# Tuning a minibinder against YoeB, swap by swap

The starting design is a 70-residue minibinder against the endoribonuclease YoeB from Eubacteriales. Every structure and binding effect described here is computed, and none is measured.

Target sequence: MNIVFTPTAWEQYTEWQREDKKMVKRINELIKDIDRNGLLTGIGKPEPLKHRKACSRRITDEHRLIYYMDNIQNLIIYSCKYHYED

Starting design: MKVEYSATLSYGGNRSTTLKVELPKDASEDEVFDALMEAAVEFVEENKITGEFTFDFDGLRDRLKAKSEQ

Predicted starting complex, target first:
């Protein structure tokens, strides 16, 4: 599996490395679970977003992992900080 | 006993590097993934690289499949 971090997601991921490594570990768990179980089955209450071809899983109550899988099994991480929705 | 784990980091559209860490032979998938991601962060910050990043974890994918088949 290739894991693709957008510039936004990478910036947030490196921020977590400095601010709270527990968030990094949780994000890593979510990524592995996506690889194991697919986009919408597994930990973190996975949900499709209504207005975007992407999925959401909970990092915490306040933060979400936003991601999608393309045709060639690249897992694309769009963001990993804050609640993306409204 | 420690062994080497590696992953390919692609950046800049057509550049890549091999990230390497040494961990115990029986390190968990989380430990290997975490260590390689930390190495990626260090590489990117030290070299002031920005943009999209792609990680290919050669050994980790195979071990995940093997565990799921057991």
């Amino acid at each position: 599996m290739n894991i693709v971090f957008t510039p936004t997601a990478w910036e947030q991921y490196t921020e977590w490395q400095r601010e709270d490594k527990k968030m990094v570990k949780r994000i890593n768990e979510l990524i592995k679970d996506i690889d194991r179980n697919g986009l919408l089955t597994g930990i973190g209450k996975p949900e499709p977003l209504k207005h975007r071809k992407a999925c959401s899983r909970r990092i915490t109550d306040e933060h979400r992992l936003i991601y999608y899988m393309d045709n060639i099994q690249n897992l694309i991480i769009y963001s990993c900080k804050y609640h993306y929705e409204d | 006993m420690k062994v080497e784990y590696s992953a390919t980091l692609s950046y800049g559209g057509n550049r890549s590097t091999t990230l390497k860490v040494e961990l115990p032979k029986d390190a968990s998938e989380d430990e290997v993934f975490d260590a390689l991601m930390e190495a990626a962060v260090e590489f990117v910050e030290e070299n002031k690289i920005t943009g999209e990043f792609t990680f290919d974890f050669d050994g980790l994918r195979d071990r995940l499949k093997a565990k799921s088949e057991q």

The binder's first helix lies against YoeB's helices, placing Phe33, Met37, Val41 and Val44 on a surface that includes target Ile3, Phe5, Trp10 and Tyr13. Its acidic residues pair with target lysines and an arginine. Alongside, the binder's third strand forms backbone hydrogen bonds with target Ile3 and Phe5.

Each mutant is made from the running best, initially this design, and compared with it. Swapped residues always belong to the binder.

## 1. Phe55Val

Phe55, on the third strand, bonds to the backbone of target Ile3 and rests against target Phe5 and Trp10. With valine, predicted affinity is lower. The backbone bond survives but both ring contacts vanish, suggesting that valine is too small for this space.

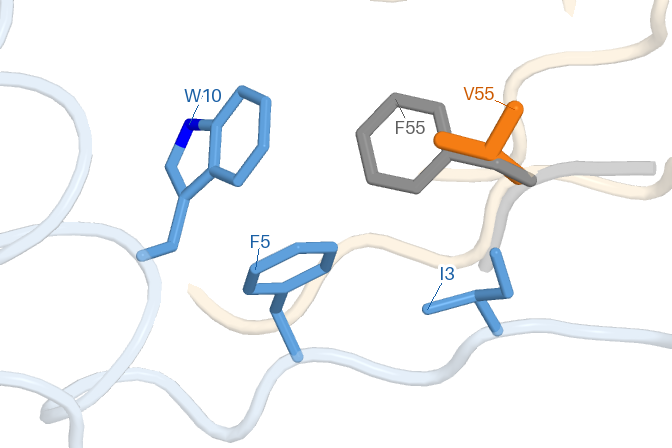
Phe55Val beside target Ile3, Phe5 and Trp10, with the old side chain gray, the new one orange and target residues blue. Dashes in these pictures mark polar contacts in a single prediction; the text goes by what most predictions agree on, which may be fewer bonds.

## 2. Leu64Glu

Leu64, in the second helix, makes no lasting contact with YoeB. Predicted binding is essentially unchanged, and leucine stays. Glutamate does not engage the target either, which probably explains the indifference.

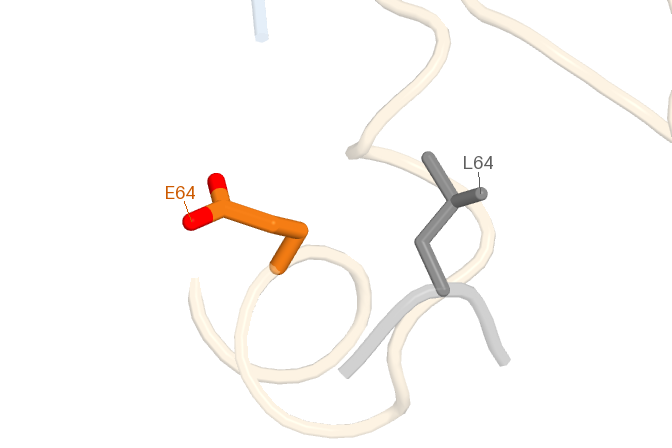
Leu64Glu, with the old binder overlaid on the new pose and no target residue near enough to draw.

## 3. Thr54Leu

Thr54 lies against target Asn2 and Val4 from the third strand. Computed binding holds about level, so the swap is dropped. Leucine touches the same residues, and its larger nonpolar surface seems to add little.

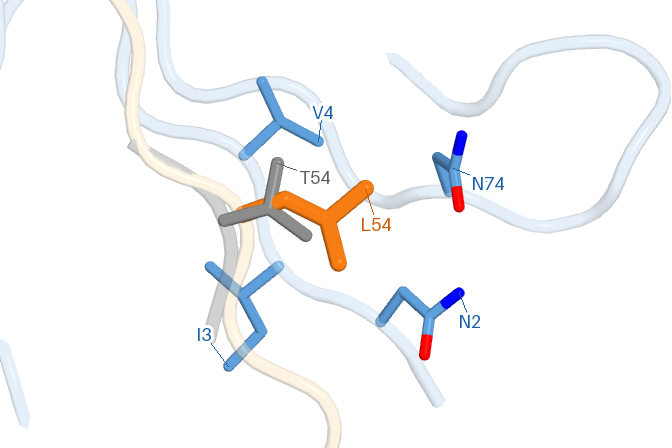
Thr54Leu with target Asn2, Ile3, Val4 and Asn74.

## 4. Phe55Leu and Asp56Leu

Phe55 contacts target Phe5 and Trp10, while the loop residue Asp56 only grazes target Met1 and Asn2. This mutant is less likely to bind, by the model.

Leu55 reaches target Phe5 but not Trp10. Leu56 meets target Asn2 as binder Thr54 loses it, and binder Asp34 loses its salt bridge to target Lys25. Removing the ring may again be costly, though the two swaps cannot be separated.

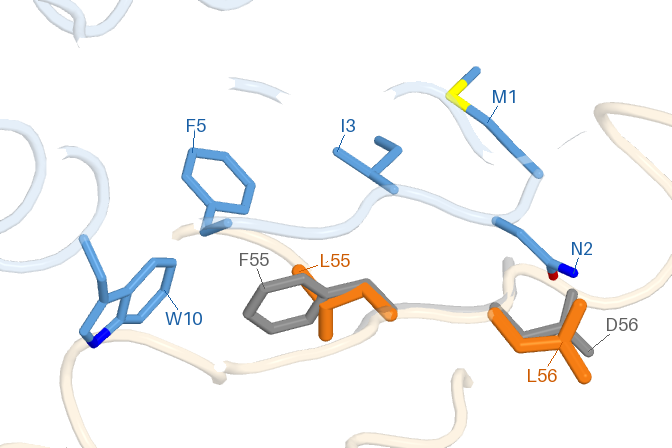
Phe55Leu and Asp56Leu with target Met1, Asn2, Ile3, Phe5 and Trp10.

## 5. Gly51Asp

Gly51 sits in a loop that brushes target Phe5, Thr6 and Pro7. Computed binding goes down sharply. Aspartate finds no stable partner, and the bridge from binder Asp34 to target Lys25 disappears, although binder Asp58 gains a backbone bond to target Met1. A charged group may be hard to accommodate so near this uncharged patch.

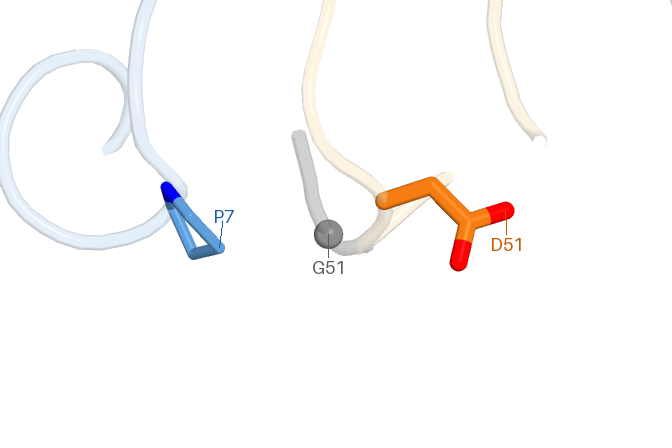
Gly51Asp beside target Pro7.

## 6. Phe33Ile and Glu45Gln

In the first helix, Phe33 nestles among target Ile3, Asn28, Ile31 and Lys32, and Glu45 forms a salt bridge with target Arg18. Predicted binding is reduced. Ile33 retains only target Lys32, while Gln45 merely skims target Thr14 and Arg18. The lost packing, the lost charge pair or both could be responsible.

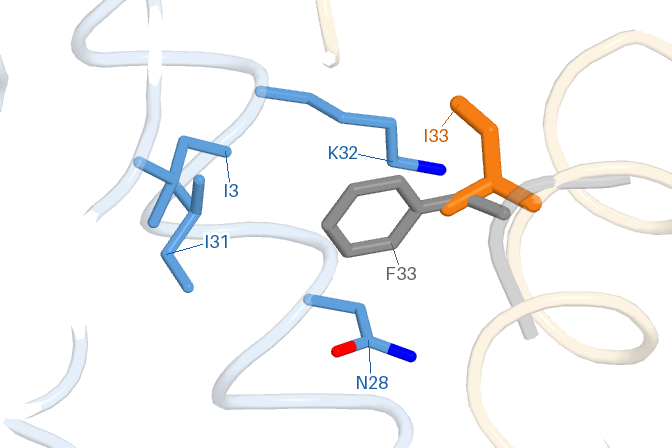
Phe33Ile with target Ile3, Asn28, Ile31 and Lys32.

## 7. Val41Ala and Phe53Ile

Val41, on the first helix, touches target Trp10, Tyr13, Thr14 and Gln17. Phe53, on the third strand, leans on target Trp10 and bonds to the backbone of target Phe5. Predicted affinity is about the same, and the pair is not kept.

Ala41 makes only faint contact, whereas Ile53 preserves both interactions. Binder Phe57 and Asp58 gain contacts with target Met1. Both swaps could be neutral, or their effects could cancel.

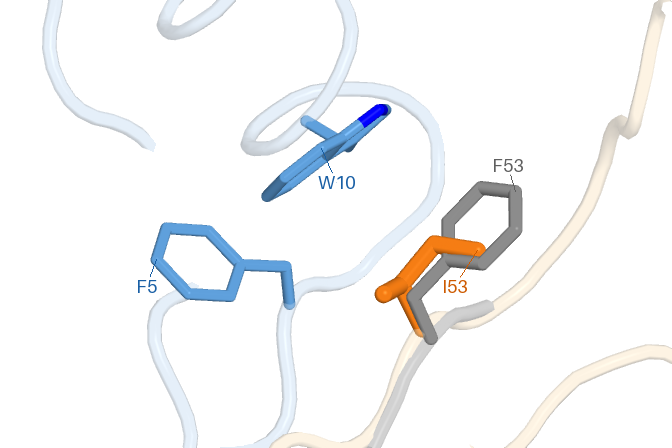
Phe53Ile with target Phe5 and Trp10.

## 8. Asp30Trp and Phe57Val

Asp30, in the first helix, pairs with target Lys32 but sits near the like charge of target Glu29. Phe57, in the second helix, covers target Ile3. Together the swaps lower predicted affinity.

Trp30 lies against target Glu29 and Lys32, with a backbone hydrogen bond to the latter. Val57 keeps target Ile3 and adds a backbone bond to target Met1. These gains apparently fail to repay the lost salt bridge, the lost phenyl ring or both.

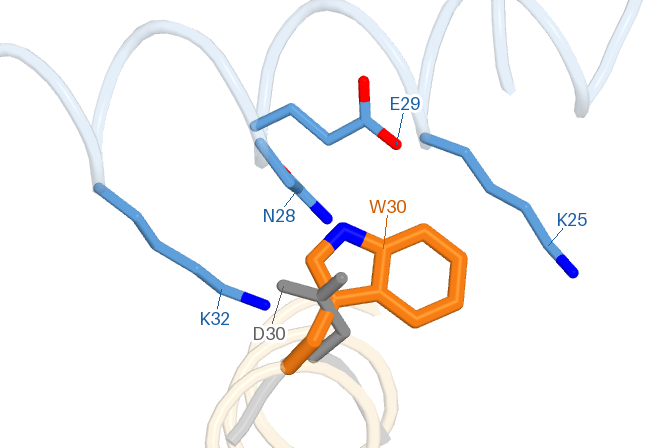
Asp30Trp with target Lys25, Asn28, Glu29 and Lys32.

## 9. Asp34Asn and Arg61Glu

Asp34, in the first helix, bridges to target Lys25 and hydrogen-bonds to target Asn28. Arg61, in the second, scarcely reaches target Met1. By the model, this mutant is about as likely to bind, so the starting design remains the running best.

Asn34 keeps the hydrogen bond without the salt bridge, and Glu61 comes near the like charge of target Asp35. The bridge to target Lys25 therefore looks dispensable.

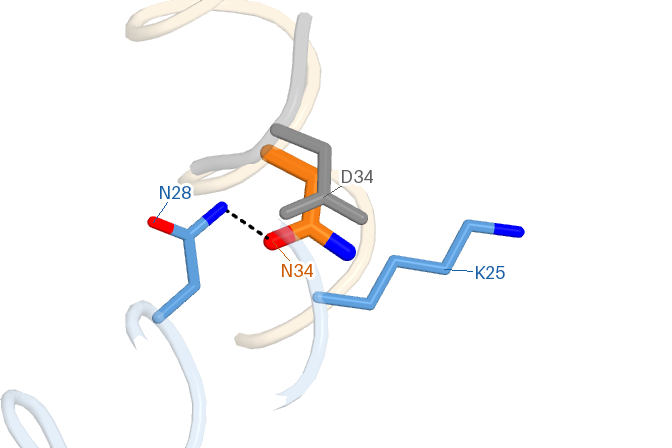
Asp34Asn with target Lys25 and Asn28.

## 10. Phe53Ile

Phe53, which touches target Trp10 and pairs with the backbone of target Phe5, now changes alone. Predicted affinity is much higher, and this mutant becomes the running best.

Ile53 keeps both interactions, and binder Phe57 gains contact with target Asp35. The contacts hardly explain so large an effect, but beta-branched isoleucine favors strands and may fit better beside the tryptophan. In hindsight, Val41Ala appears to cancel this benefit in mutant 7.

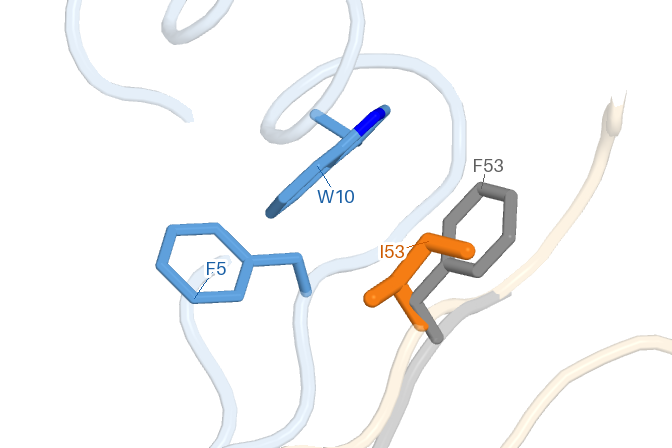
Phe53Ile beside target Phe5 and Trp10.

## 11. Glu38Asp and Val41Ala

In the running best, Glu38 of the first helix hydrogen-bonds to target Gln17 and bridges to target Lys21. Val41 still touches target Trp10, Tyr13, Thr14 and Gln17. Shortening both makes computed binding go down.

Asp38 keeps the hydrogen bond but loses the salt bridge, and Ala41 lets go of target Tyr13 and Thr14. Reach seems to matter here, in agreement with the earlier evidence on Val41Ala.

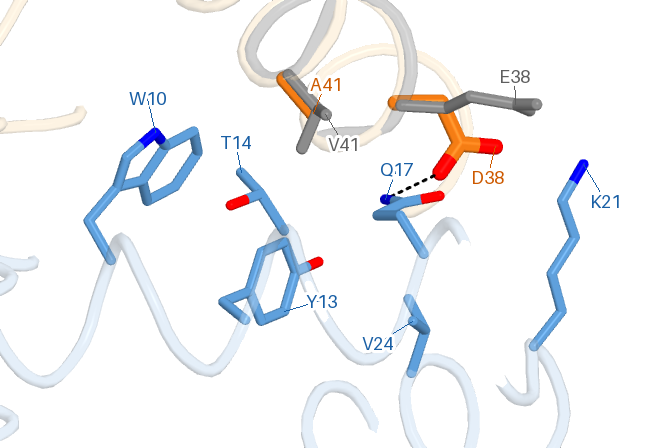
Val41Ala and Glu38Asp with target Trp10, Tyr13, Thr14, Gln17, Lys21 and Val24.

## 12. Phe33Trp and Phe55Arg

Phe33 now contacts target Ile3, Asn28 and Lys32, and Phe55 also rests on target Ile3. Predicted binding is greatly reduced. Trp33 trades target Ile3 for Ile31, while Arg55 retains only its backbone bond. Neither side chain now covers target Ile3, and a charge in this nonpolar area probably adds to the cost.

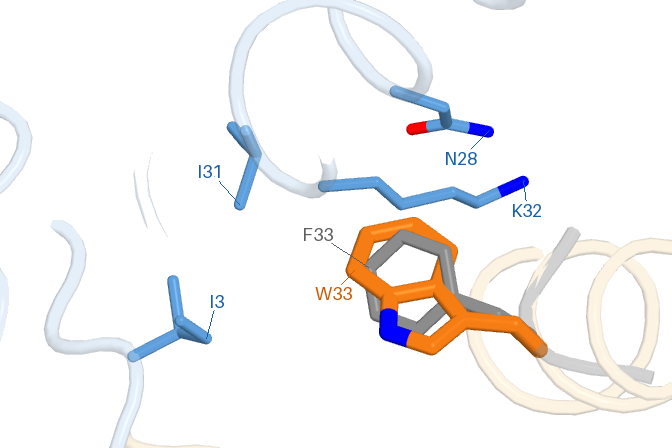
Phe33Trp with target Ile3, Asn28, Ile31 and Lys32.

## 13. Glu52Ile and Asp58Lys

The loop residue Glu52 lies against target Val4. Asp58, in the second helix, touches target Met1 and bonds to its backbone through both main chain and side chain. Computed binding goes up, and both swaps join the running best.

Ile52 only brushes target Val4, Phe5 and Pro7, and Lys58 holds target Met1 without the side-chain bond. These contacts do not explain the gain, and neither swap can be credited alone.

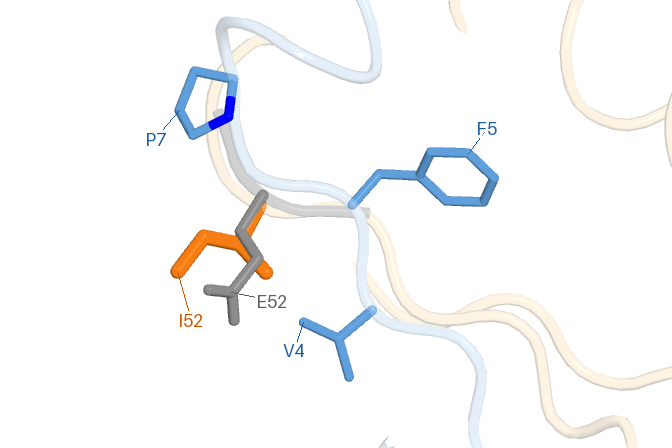
Glu52Ile with target Val4, Phe5 and Pro7.

## 14. Val44Thr and Lys67Arg

Val44, in the first helix, sits against target Trp10, while Lys67, in the second, has no regular target partner. Predicted binding is improved, and the pair is carried forward.

Thr44, similar to valine in shape, keeps the contact and adds a hydrogen bond to the tryptophan, which binder Ala40 now touches too. Binder Phe57 loses a backbone bond to target Met1. Since Arg67 stays unengaged, threonine is the likelier contributor, though it is not tested alone.

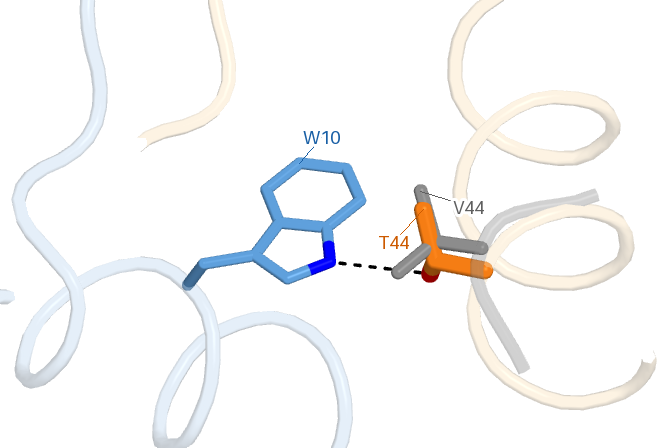
Val44Thr beside target Trp10.

## 15. Asp34Leu and Ala40Leu

Asp34 now hydrogen-bonds to target Asn28 and bridges to target Lys32. Further along the helix, Ala40 touches target Trp10. The model makes this mutant far less likely to bind.

Leu34 exchanges its polar bonds for contact with target Lys25, and Leu40 stays on the tryptophan. Binder Asp30, Phe33 and Ile52 lose target Arg36, Ile3 and Pro7, respectively. Such scattered losses suggest that the binder shifts, through missing polar anchors, crowding at position 40 or both.

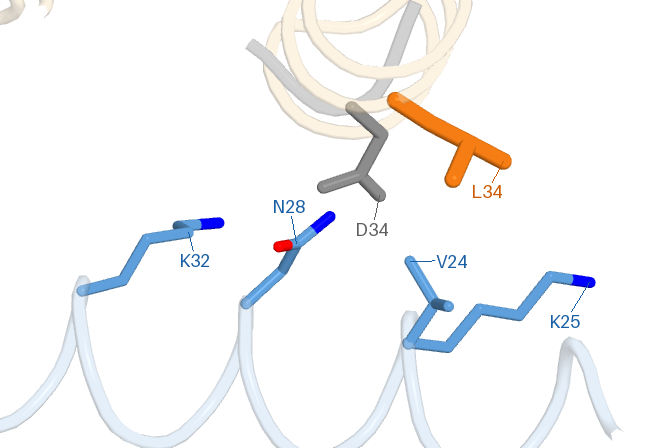
Asp34Leu with target Val24, Lys25, Asn28 and Lys32.

## 16. Phe55Tyr and Phe57Ile

Both phenylalanines rest on target Ile3, and Phe57 also reaches target Met1 and Asp35. Predicted affinity is much lower.

Tyr55 keeps the same contacts, while Ile57 loses target Asp35 and gains a backbone bond to target Met1. Binder Glu38 loses its bond to target Gln17, and binder Lys58 its packing against target Met1. A poorly accommodated hydroxyl or the missing ring at position 57 could be at fault.

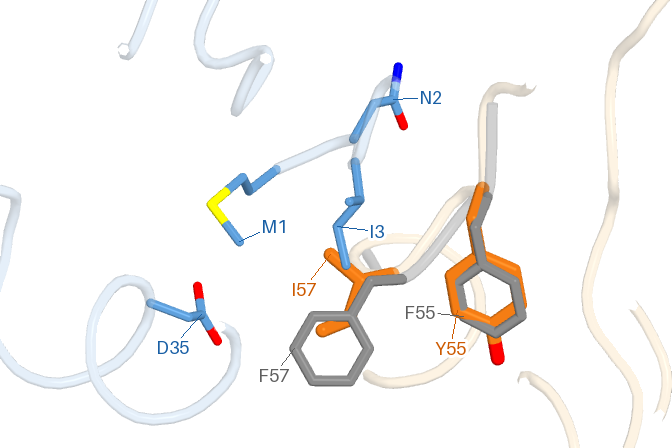
Phe57Ile and Phe55Tyr with target Met1, Asn2, Ile3 and Asp35.

## 17. Gly51Ser

Gly51 lightly touches target Phe5, Thr6, Pro7 and Trp10. Computed binding hardly moves, so glycine stays. Serine grazes target Pro7, and binder Thr54 and Lys58 lose their packing against target Asn2 and Met1, respectively. The earlier penalty for aspartate thus probably reflects its charge or size more than a strict need for glycine.

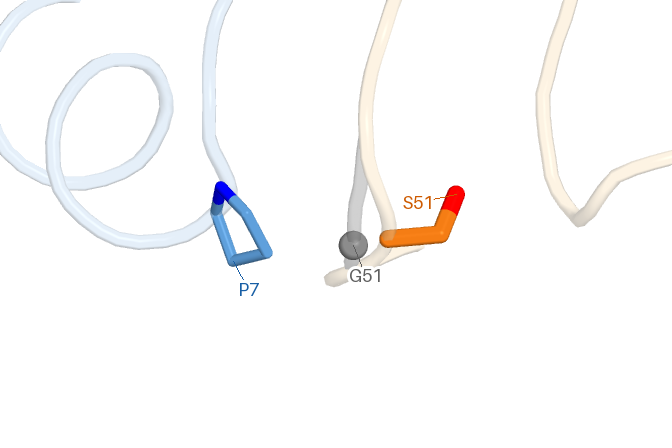
Gly51Ser beside target Pro7.

## The final design and what YoeB wants

The overall best is mutant 14, carrying Val44Thr, Glu52Ile, Phe53Ile, Asp58Lys and Lys67Arg. Its predicted affinity is much higher than the starting design's, and its interface is modelled with confidence.

Final design: MKVEYSATLSYGGNRSTTLKVELPKDASEDEVFDALMEAAVEFTEENKITGIITFDFKGLRDRLKARSEQ

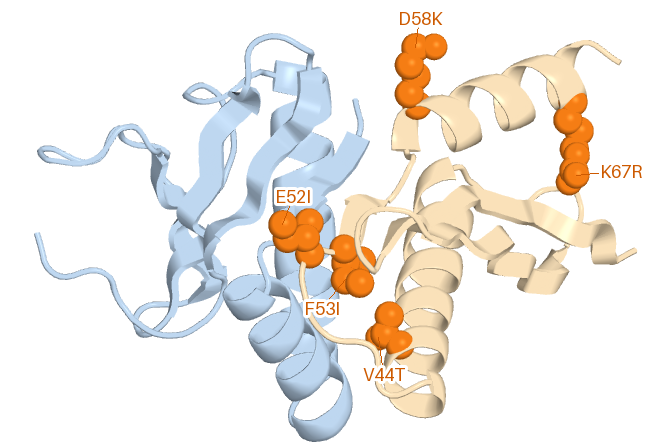
The final complex, with the target pale blue, the binder pale orange and side chains that differ from the start as orange spheres.

The predictions favor a binder strand paired with the backbone of target Ile3 and Phe5, with isoleucine at position 53, the clearest single gain, and phenylalanine at 55. Binder Phe33 and Phe57 complete the cover over target Ile3, although their replacements appear only in double swaps. Around target Trp10, the favored set is Met37, a small Ala40, a space-filling Val41 and a hydrogen-bonding Thr44.

Along the first helix, the predictions favor keeping Asp30, Asp34, Glu38 and Glu45 opposite YoeB's basic side chains, though polar asparagine appears tolerable at 34. They disfavor shrinking binder positions 41 or 55, placing aspartate at 51, or putting leucines at 34 and 40 together. Mutants that replace any of the phenylalanines at 33, 55 and 57 consistently have lower predicted affinity.